# Nanobody design against an ASCH domain-containing protein

Target, an ASCH domain-containing protein (possibly a single domain of it): MLYFAAVRRIARMGSMQPELSWPFEGEVFPQGLLAVVQKTVSAGEFPALTVIHDDEGDWLVSDGVHDPNDGASKLRHLHHVVDLDPSLARLATMPPGHVAWRATRYDVWTIEEWTYPDE

Starting nanobody, numbered sequentially along the chain: QLQLVESGGGLVQPGGSLRLSCEASGFNVRLYPMYWYRQAPGKQRELVAFIALVGNTNYADSVKGRFTISRDNAKNTVYLQMNSLRPEDTAIYYCVTSIFRSLRYILYWGKGTPVTVSS

A model of the two together, with the target as the first chain:
Amino acid sequence: MLYFAAVRRIARMGSMQPELSWPFEGEVFPQGLLAVVQKTVSAGEFPALTVIHDDEGDWLVSDGVHDPNDGASKLRHLHHVVDLDPSLARLATMPPGHVAWRATRYDVWTIEEWTYPDE
Amino acid sequence: QLQLVESGGGLVQPGGSLRLSCEASGFNVRLYPMYWYRQAPGKQRELVAFIALVGNTNYADSVKGRFTISRDNAKNTVYLQMNSLRPEDTAIYYCVTSIFRSLRYILYWGKGTPVTVSS
Repeated sequence: MLYFAAVRRIARMGSMQPELSWPFEGEVFPQGLLAVVQKTVSAGEFPALTVIHDDEGDWLVSDGVHDPNDGASKLRHLHHVVDLDPSLARLATMPPGHVAWRATRYDVWTIEEWTYPDE
Repeated sequence: QLQLVESGGGLVQPGGSLRLSCEASGFNVRLYPMYWYRQAPGKQRELVAFIALVGNTNYADSVKGRFTISRDNAKNTVYLQMNSLRPEDTAIYYCVTSIFRSLRYILYWGKGTPVTVSS
């Protein structure tokens, strides 16, 4: 009894939303998935030109034009960004440790291996 | 191991030119935003120039039209071409990259190269 209750609570805390772990079911971004989104992108002012799926499982979305440190990047539900720009939808199958980039919103994504520079 | 090594600083007369170099090791400069910051004596560090992953550039107002940031991906090197130098450009110039991890932007700094513009 206590073992099952403790395992459920730990599993709930550690895997509360297992549908948010890559690989995603149905190859679509889950509704509850959060990403760090540059303000210009989340406001719909500029297209997403760079998307990172890092080795910790986090997602980062930027316009690739403005300094990401100059404006507030904010935590947003990634599906809202995909609603603004459906071309991001295919990136749901991009594995961790990769970056997707493109020169314009109309170009195909180039996907490459990517790691943080402090390795 | 990540390293950023600046060179090309020195003493120059007003109106002169210098080209700073930043050789990176441990990561590919094409895949990361790259910056030049400077710090004059008694002042805070300030952003001078930025080059985005997709190649777009941005400059502080005080240097627009005089400074140019560029990169050579084959040499894994970032440059700052500084023209029409003024005494107020006297500072230690730093090559910088940023990573985003755990909801924070972290800046990695080179050791700096001093530039003195004597009047």

All structures and outcomes here are model predictions, and none has been checked by experiment.

## Across the three CDRs

Round 1 makes the changes L31H in CDR1 and V54Y in CDR2, and predicted binding is essentially unchanged. Two aliphatic side chains become aromatic, but neither the start nor the variant can be placed reliably on the target, so there are no contacts to compare. The starting design stays.

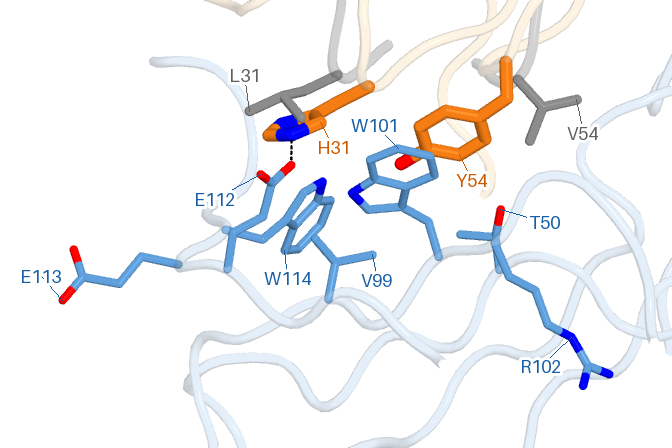
Binder changes L31H and V54Y near target W101, E112 and W114, with old side chains in gray, new ones in orange and target residues in blue. In every panel, a dashed line is a polar contact in that particular model; the description keeps to bonds found in a majority of the models.

Round 2 pairs L31I with Y105E in CDR3, and predicted affinity is lower. One change moves a branch point in the side chain, and the other trades an aromatic ring for a negative charge. The binding mode is still uncertain, so contacts offer no explanation. Both changes are dropped.

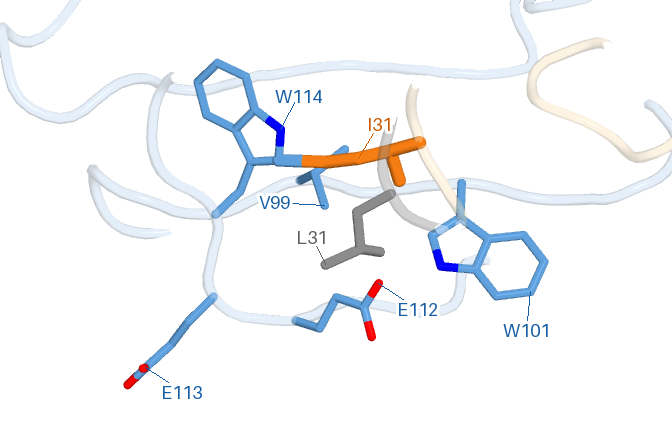
Binder change L31I with target V99, W101 and W114.

Round 3 tries N56I in CDR2 and F100K in CDR3, which together are predicted to weaken binding. A polar amide becomes hydrophobic and a hydrophobic ring becomes a charged chain, again with no dependable structure to interpret. The start remains the best design so far.

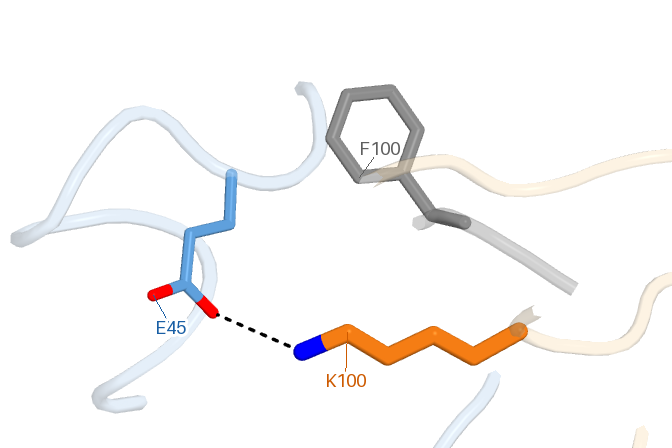
Binder change F100K near target E45, with the old binder laid onto the new pose.

Round 4 combines R30H in CDR1 with A52S in CDR2, and predicted binding is improved. The nanobody now takes up a well-defined position. Its H30 rests against target W101 and hydrogen bonds to target E112, while its S52 sits against target G64 and hydrogen bonds to that residue's backbone.

Histidine offers both a flat ring for the tryptophan and a polar nitrogen for the glutamate. Serine adds a hydroxyl with little extra bulk, which suits a close approach to a glycine in a loop. Either change could account for the gain, and both are carried forward.

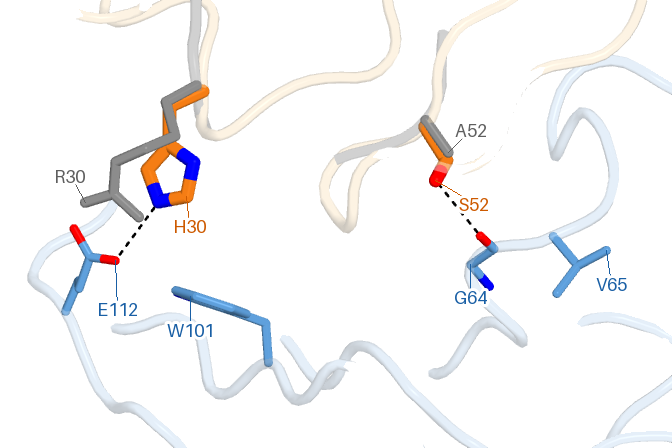
Binder changes R30H and A52S with target G64, V65, W101 and E112.

## CDR3 and the neighbouring CDR1

Round 5 makes three CDR3 changes, R101Y, Y105F and Y108H, and predicted affinity is much lower. In the best design so far, binder R101 forms salt bridges with target E56, D118 and E119 and lies against Y116, although it is also near the like charge of target R8. Binder Y105 hydrogen bonds to target S73 and the P68 backbone, and binder Y108 to target D118.

The variant lacks the charge and both of those hydroxyls, and it has no reliable placement. Losing this polar network is a plausible cause, though no single change can be blamed. None is kept.

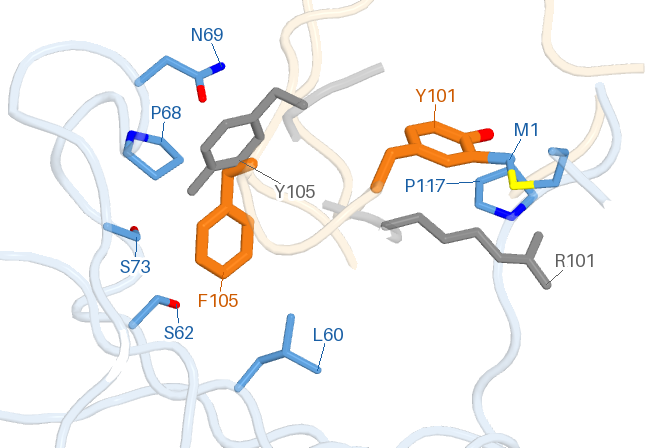
Binder changes R101Y and Y105F with target L60, P68, N69, S73 and P117.

Round 6 tests G26Q in CDR1 with L103V in CDR3, and the pair is predicted to be harmful. Binder position 26 only grazes target P117 with either residue. Binder L103 leans on target L75, whereas the shorter valine finds no lasting partner. The nanobody also shifts, and its R101 is no longer close to target R8. Any relief from that repulsion seems to be outweighed, perhaps by lost packing or by the loss of glycine's flexibility. The pair is set aside.

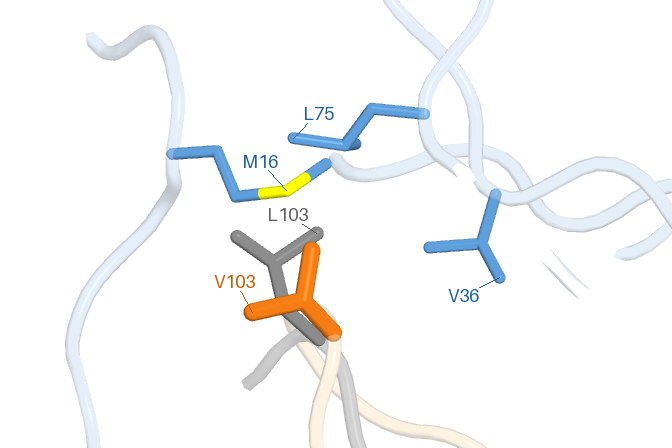
Binder change L103V near target M16, V36 and L75, with the old binder laid onto the new pose.

Round 7 introduces L31I, S98L and S102R, and predicted binding is sharply reduced. Beforehand, binder L31 lies against target W114 and makes a backbone hydrogen bond to it, while binder S98 and S102 only brush target N69 and R8, respectively. Afterwards the binding mode is uncertain. Larger residues may not fit where the serines sit, and an arginine could be repelled by target R8, but these are inferences. The round 4 design stands.

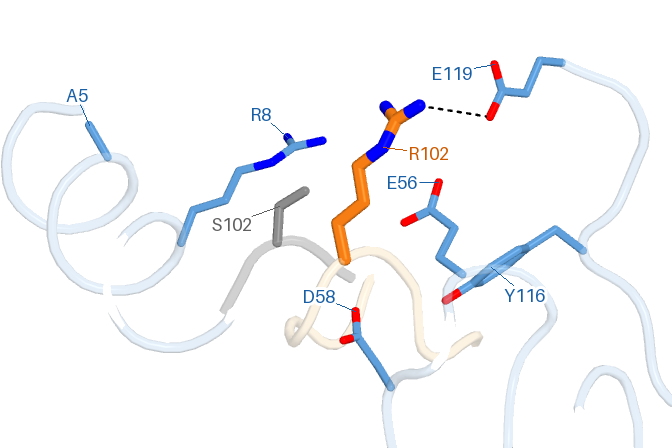
Binder change S102R with target R8, E56, D58 and Y116.

## Around target W101 and W114

Round 8 makes Y32F in CDR1 and L53M in CDR2, and predicted affinity is higher. Binder L53 touches only target W101, while the longer, more flexible methionine reaches across target T50, V99 and W101, all in strands. Binder F32 still meets target W114, but gives up the tyrosine's contact with target P117 and its hydrogen bond to the T115 backbone.

Elsewhere, binder S102 and L103 settle against target R8, and binder R101 is no longer near that charge. Binder L31 loses its hydrogen bond to target W114, and binder V54 its contact with target W101. Wider coverage of the largely nonpolar strand surface may outweigh these losses, though the two changes are not tested apart. Both are kept.

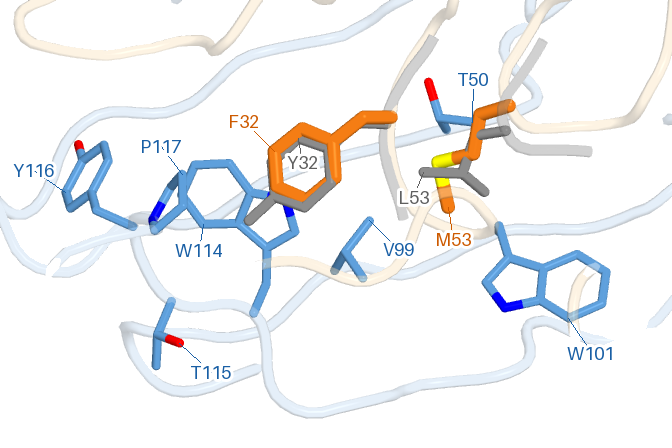
Binder changes Y32F and L53M with target T50, V99, W101, W114 and P117.

Round 9 makes the single CDR3 change I99V, which is predicted to strengthen binding. Isoleucine contacts target W114, Y116 and P117, and valine, one carbon smaller, keeps only the last two. In exchange, several contacts return: the backbone hydrogen bond from binder L31 to target W114, binder F32 against target P117, and binder V54 against target W101. Binder S102 and L103 ease away from target R8.

Here the gain belongs to one change. A likely reading is that the smaller side chain lets the neighbouring loops seat more closely. The valine joins the best design so far.

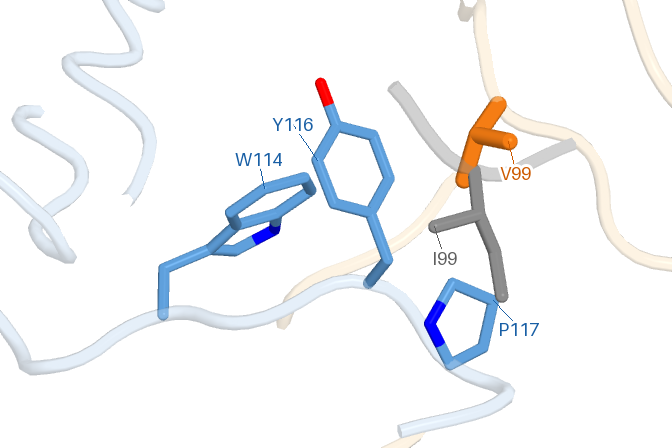
Binder change I99V with target W114, Y116 and P117.

## CDR3 and the target's acidic loops

Round 10 combines F100R with Y108G, and predicted binding is reduced. Binder F100 covers the hydrophobic target residues V36 and L60, of which arginine keeps only V36. Binder Y108 lies along target P117 and D118 and hydrogen bonds to the latter, and glycine retains none of this.

Binder R101 exchanges its salt bridge to target E119 for one to D55, and binder Y35 and V99 gain contacts with target N69 and W114, respectively. These gains apparently do not make up for two missing aromatic rings. Neither change is kept.

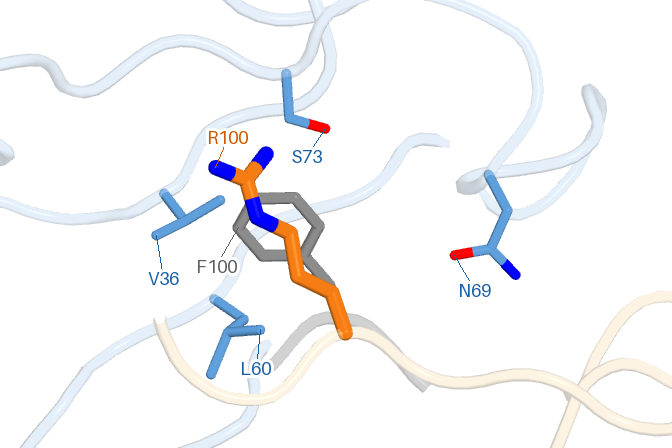
Binder change F100R with target V36, L60, N69 and S73.

Round 11 tries H30Y with R101N, and the combination is predicted to be very harmful. The variant cannot be placed with confidence, so only the old contacts give clues. Tyrosine may be too large to reproduce the fit of binder H30 against target W101 and E112. Asparagine is short and neutral, so it cannot replace the salt bridges from binder R101 to target E56, D118 and E119. The round 9 design stays.

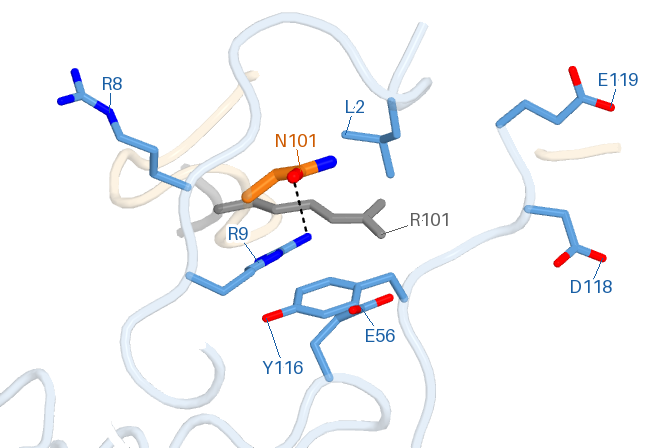
Binder change R101N with target R8, E56, Y116, D118 and E119.

Round 12 brings in F50H, Y105R and L107I, and predicted affinity is lower. Binder F50 lies across target H66, D67 and P68, whereas the smaller, more polar histidine only skims that loop. Binder Y105 contacts target P68, N69 and G71 and hydrogen bonds to P68 and S73, while arginine engages only N69, through packing and a bond to its backbone. Binder position 107 loses a faint contact with target N69.

Although this target loop carries aspartates, the result suggests that broad aromatic contact suits it better than an added positive charge. All three changes are discarded.

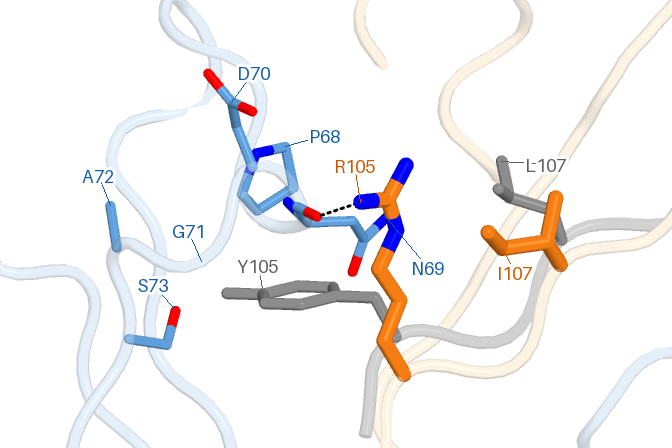
Binder changes Y105R and L107I beside the target loop from P68 to S73.

Round 13 applies Y35N, F100M and R101I, which are predicted to weaken binding greatly. In the best design so far, binder Y35 touches and hydrogen bonds to target D67, binder F100 covers target V36 and L60, and binder R101 pairs with the target's acidic cluster. With all three replaced, no clear binding mode remains, and the changes are dropped.

Tyrosine, asparagine and isoleucine at binder position 101 have each accompanied a large predicted loss. That points to a need for the arginine, though other changes are present in every case.

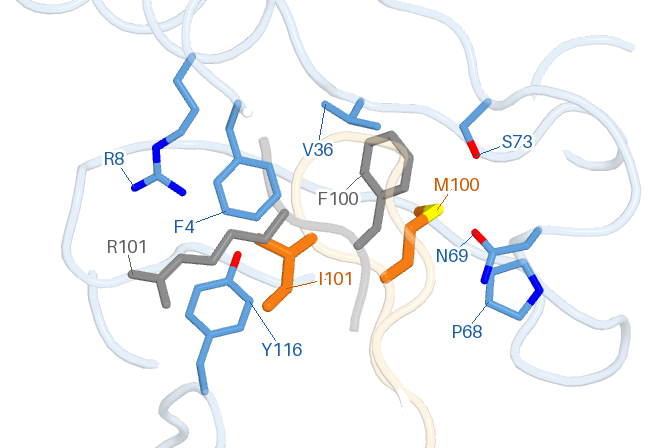
Binder changes F100M and R101I with target F4, R8, V36 and Y116.

## The CDR3 tip and the target's N-terminal helix

Round 14 makes N58T, L103G and L107E, and predicted binding is improved. The changed residues themselves all lose contact. Binder T58 only grazes target V65, where asparagine hydrogen bonds to the backbone, and binder E107 lacks even the leucine's light touch on target N69. Binder L103 rests on target V7, while glycine just brushes Y3, F4 and V7.

The gains appear nearby, as binder F100 reaches target Y3 and binder S102 hydrogen bonds to target E56. Glycine may allow a backbone shape that neither leucine nor the valine of round 6 readily adopts, but its effect is not separated from the other two. All three are carried forward.

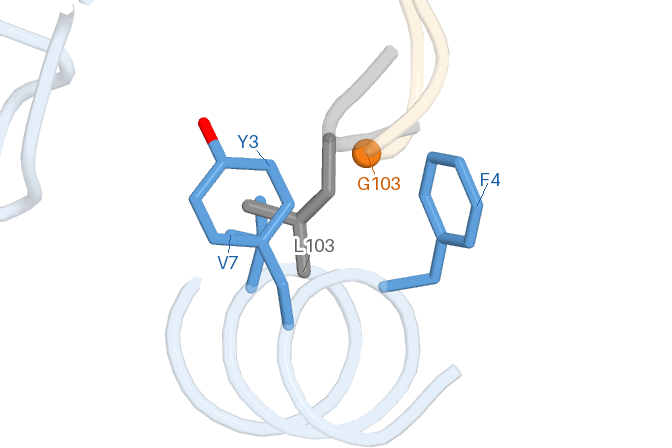
Binder change L103G with target Y3, F4 and V7.

Round 15 pairs G26Y with S102D, and predicted affinity is far lower. Binder D102 loses the serine's hydrogen bond to target E56 and only lightly meets Y3 and F4, plausibly because the two carboxylates repel. Binder Y26, like the glycine, hardly reaches target P117.

Contacts also rearrange further away. Binder S52 moves its packing from target G64 to V65, and binder Y105 and Y108 pick up target P68 and E119. Meanwhile binder L31 loses its hydrogen bond to target W114, and binder M53 leaves target V99. The pair is not kept.

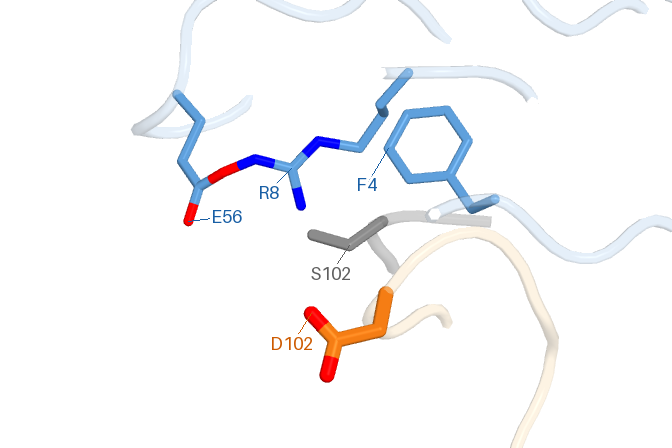
Binder change S102D with target F4, R8 and E56.

Round 16 tests F27V with S102R, and predicted binding is greatly reduced. Binder position 27 contacts target P117 with either side chain. Binder R102 replaces the serine's hydrogen bond with a salt bridge to target E56, but binder F100 loses target Y3.

The new salt bridge looks favorable, so the contacts do not fully explain so large a drop. Together with rounds 7 and 15, the result suggests that position 102 suits a small neutral residue better than either charge, although it is never changed alone. Both changes are dropped.

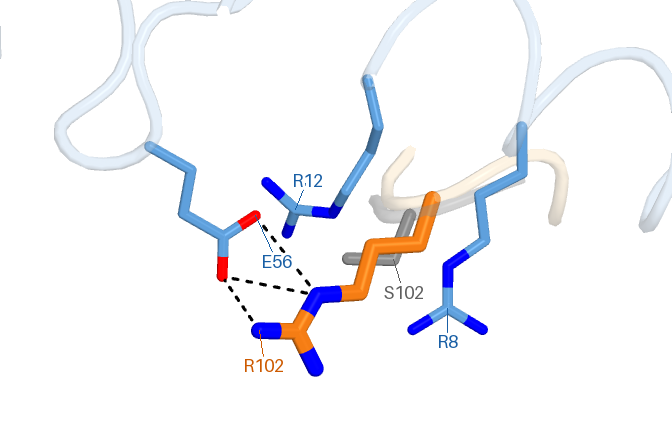
Binder change S102R with target R8, R12 and E56.

Round 17 combines V99F with G103L in the binder, and the pair is predicted to be strongly harmful. Phenylalanine meets the same target residues as valine, Y116 and P117, so its bulk adds no new partner. The restored leucine only skims target R8, V36 and L75.

Binder Y35 and Y105 gain contacts with target N69 and P68. However, binder S98 loses its backbone hydrogen bond to target N69, and binder F100 and Y108 part from target Y3 and P117. Crowding that displaces CDR3 would fit this result and rounds 9 and 14. Neither change is kept.

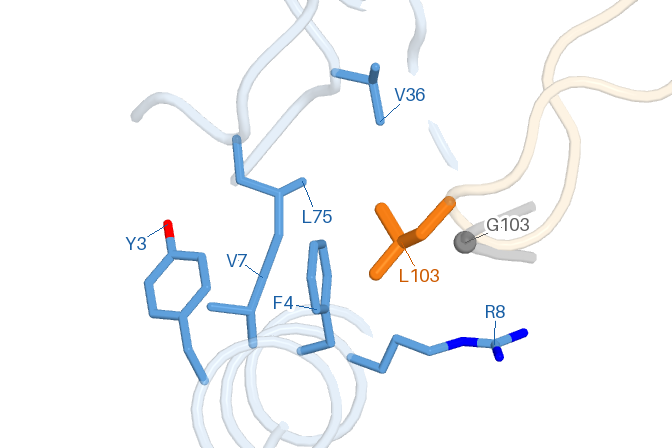
Binder change G103L with target Y3, V7, R8, V36 and L75.

## The whole interface

The best design overall comes from round 14 and carries R30H, Y32F, A52S, L53M, N58T, I99V, L103G and L107E. Its predicted affinity is much higher than that of the start, and its interface is modelled with confidence.

Final sequence: QLQLVESGGGLVQPGGSLRLSCEASGFNVHLFPMYWYRQAPGKQRELVAFISMVGNTTYADSVKGRFTISRDNAKNTVYLQMNSLRPEDTAIYYCVTSVFRSGRYIEYWGKGTPVTVSS

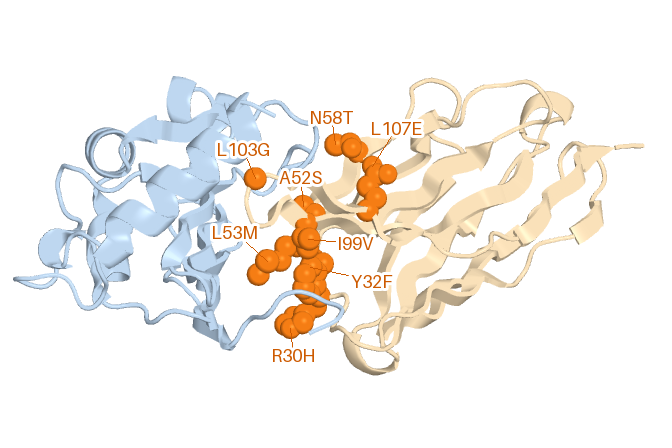
The final complex, with the target in pale blue, the binder in pale orange and side chains that differ from the start as orange spheres.

On the target's strands, the predictions favor a histidine at binder position 30 to hydrogen bond with target E112, and hydrophobic binder residues M53 and V54 over target W101. The target stretch from W114 to D118 is best served by nonpolar and aromatic side chains, here binder F27, L31, F32, V99 and Y108. Along the target loop from G64 to G71, the predictions favor a small hydroxyl at binder position 52 and aromatic rings at 35, 50 and 105.

In CDR3 they favor an aromatic F100 against target Y3, V7, V36 and L60. It is followed by a positive R101 and a small polar S102, both facing target E56, and then by a flexible G103.

The predictions argue against removing the binder's R101 charge, putting a charge at 100, 102 or 105, stripping the aromatic rings that line the target's loops, or adding bulk at 99 and 103. Only the preference for valine over isoleucine at binder position 99 rests on an isolated change, and the others are inferred from contacts and from changes made together.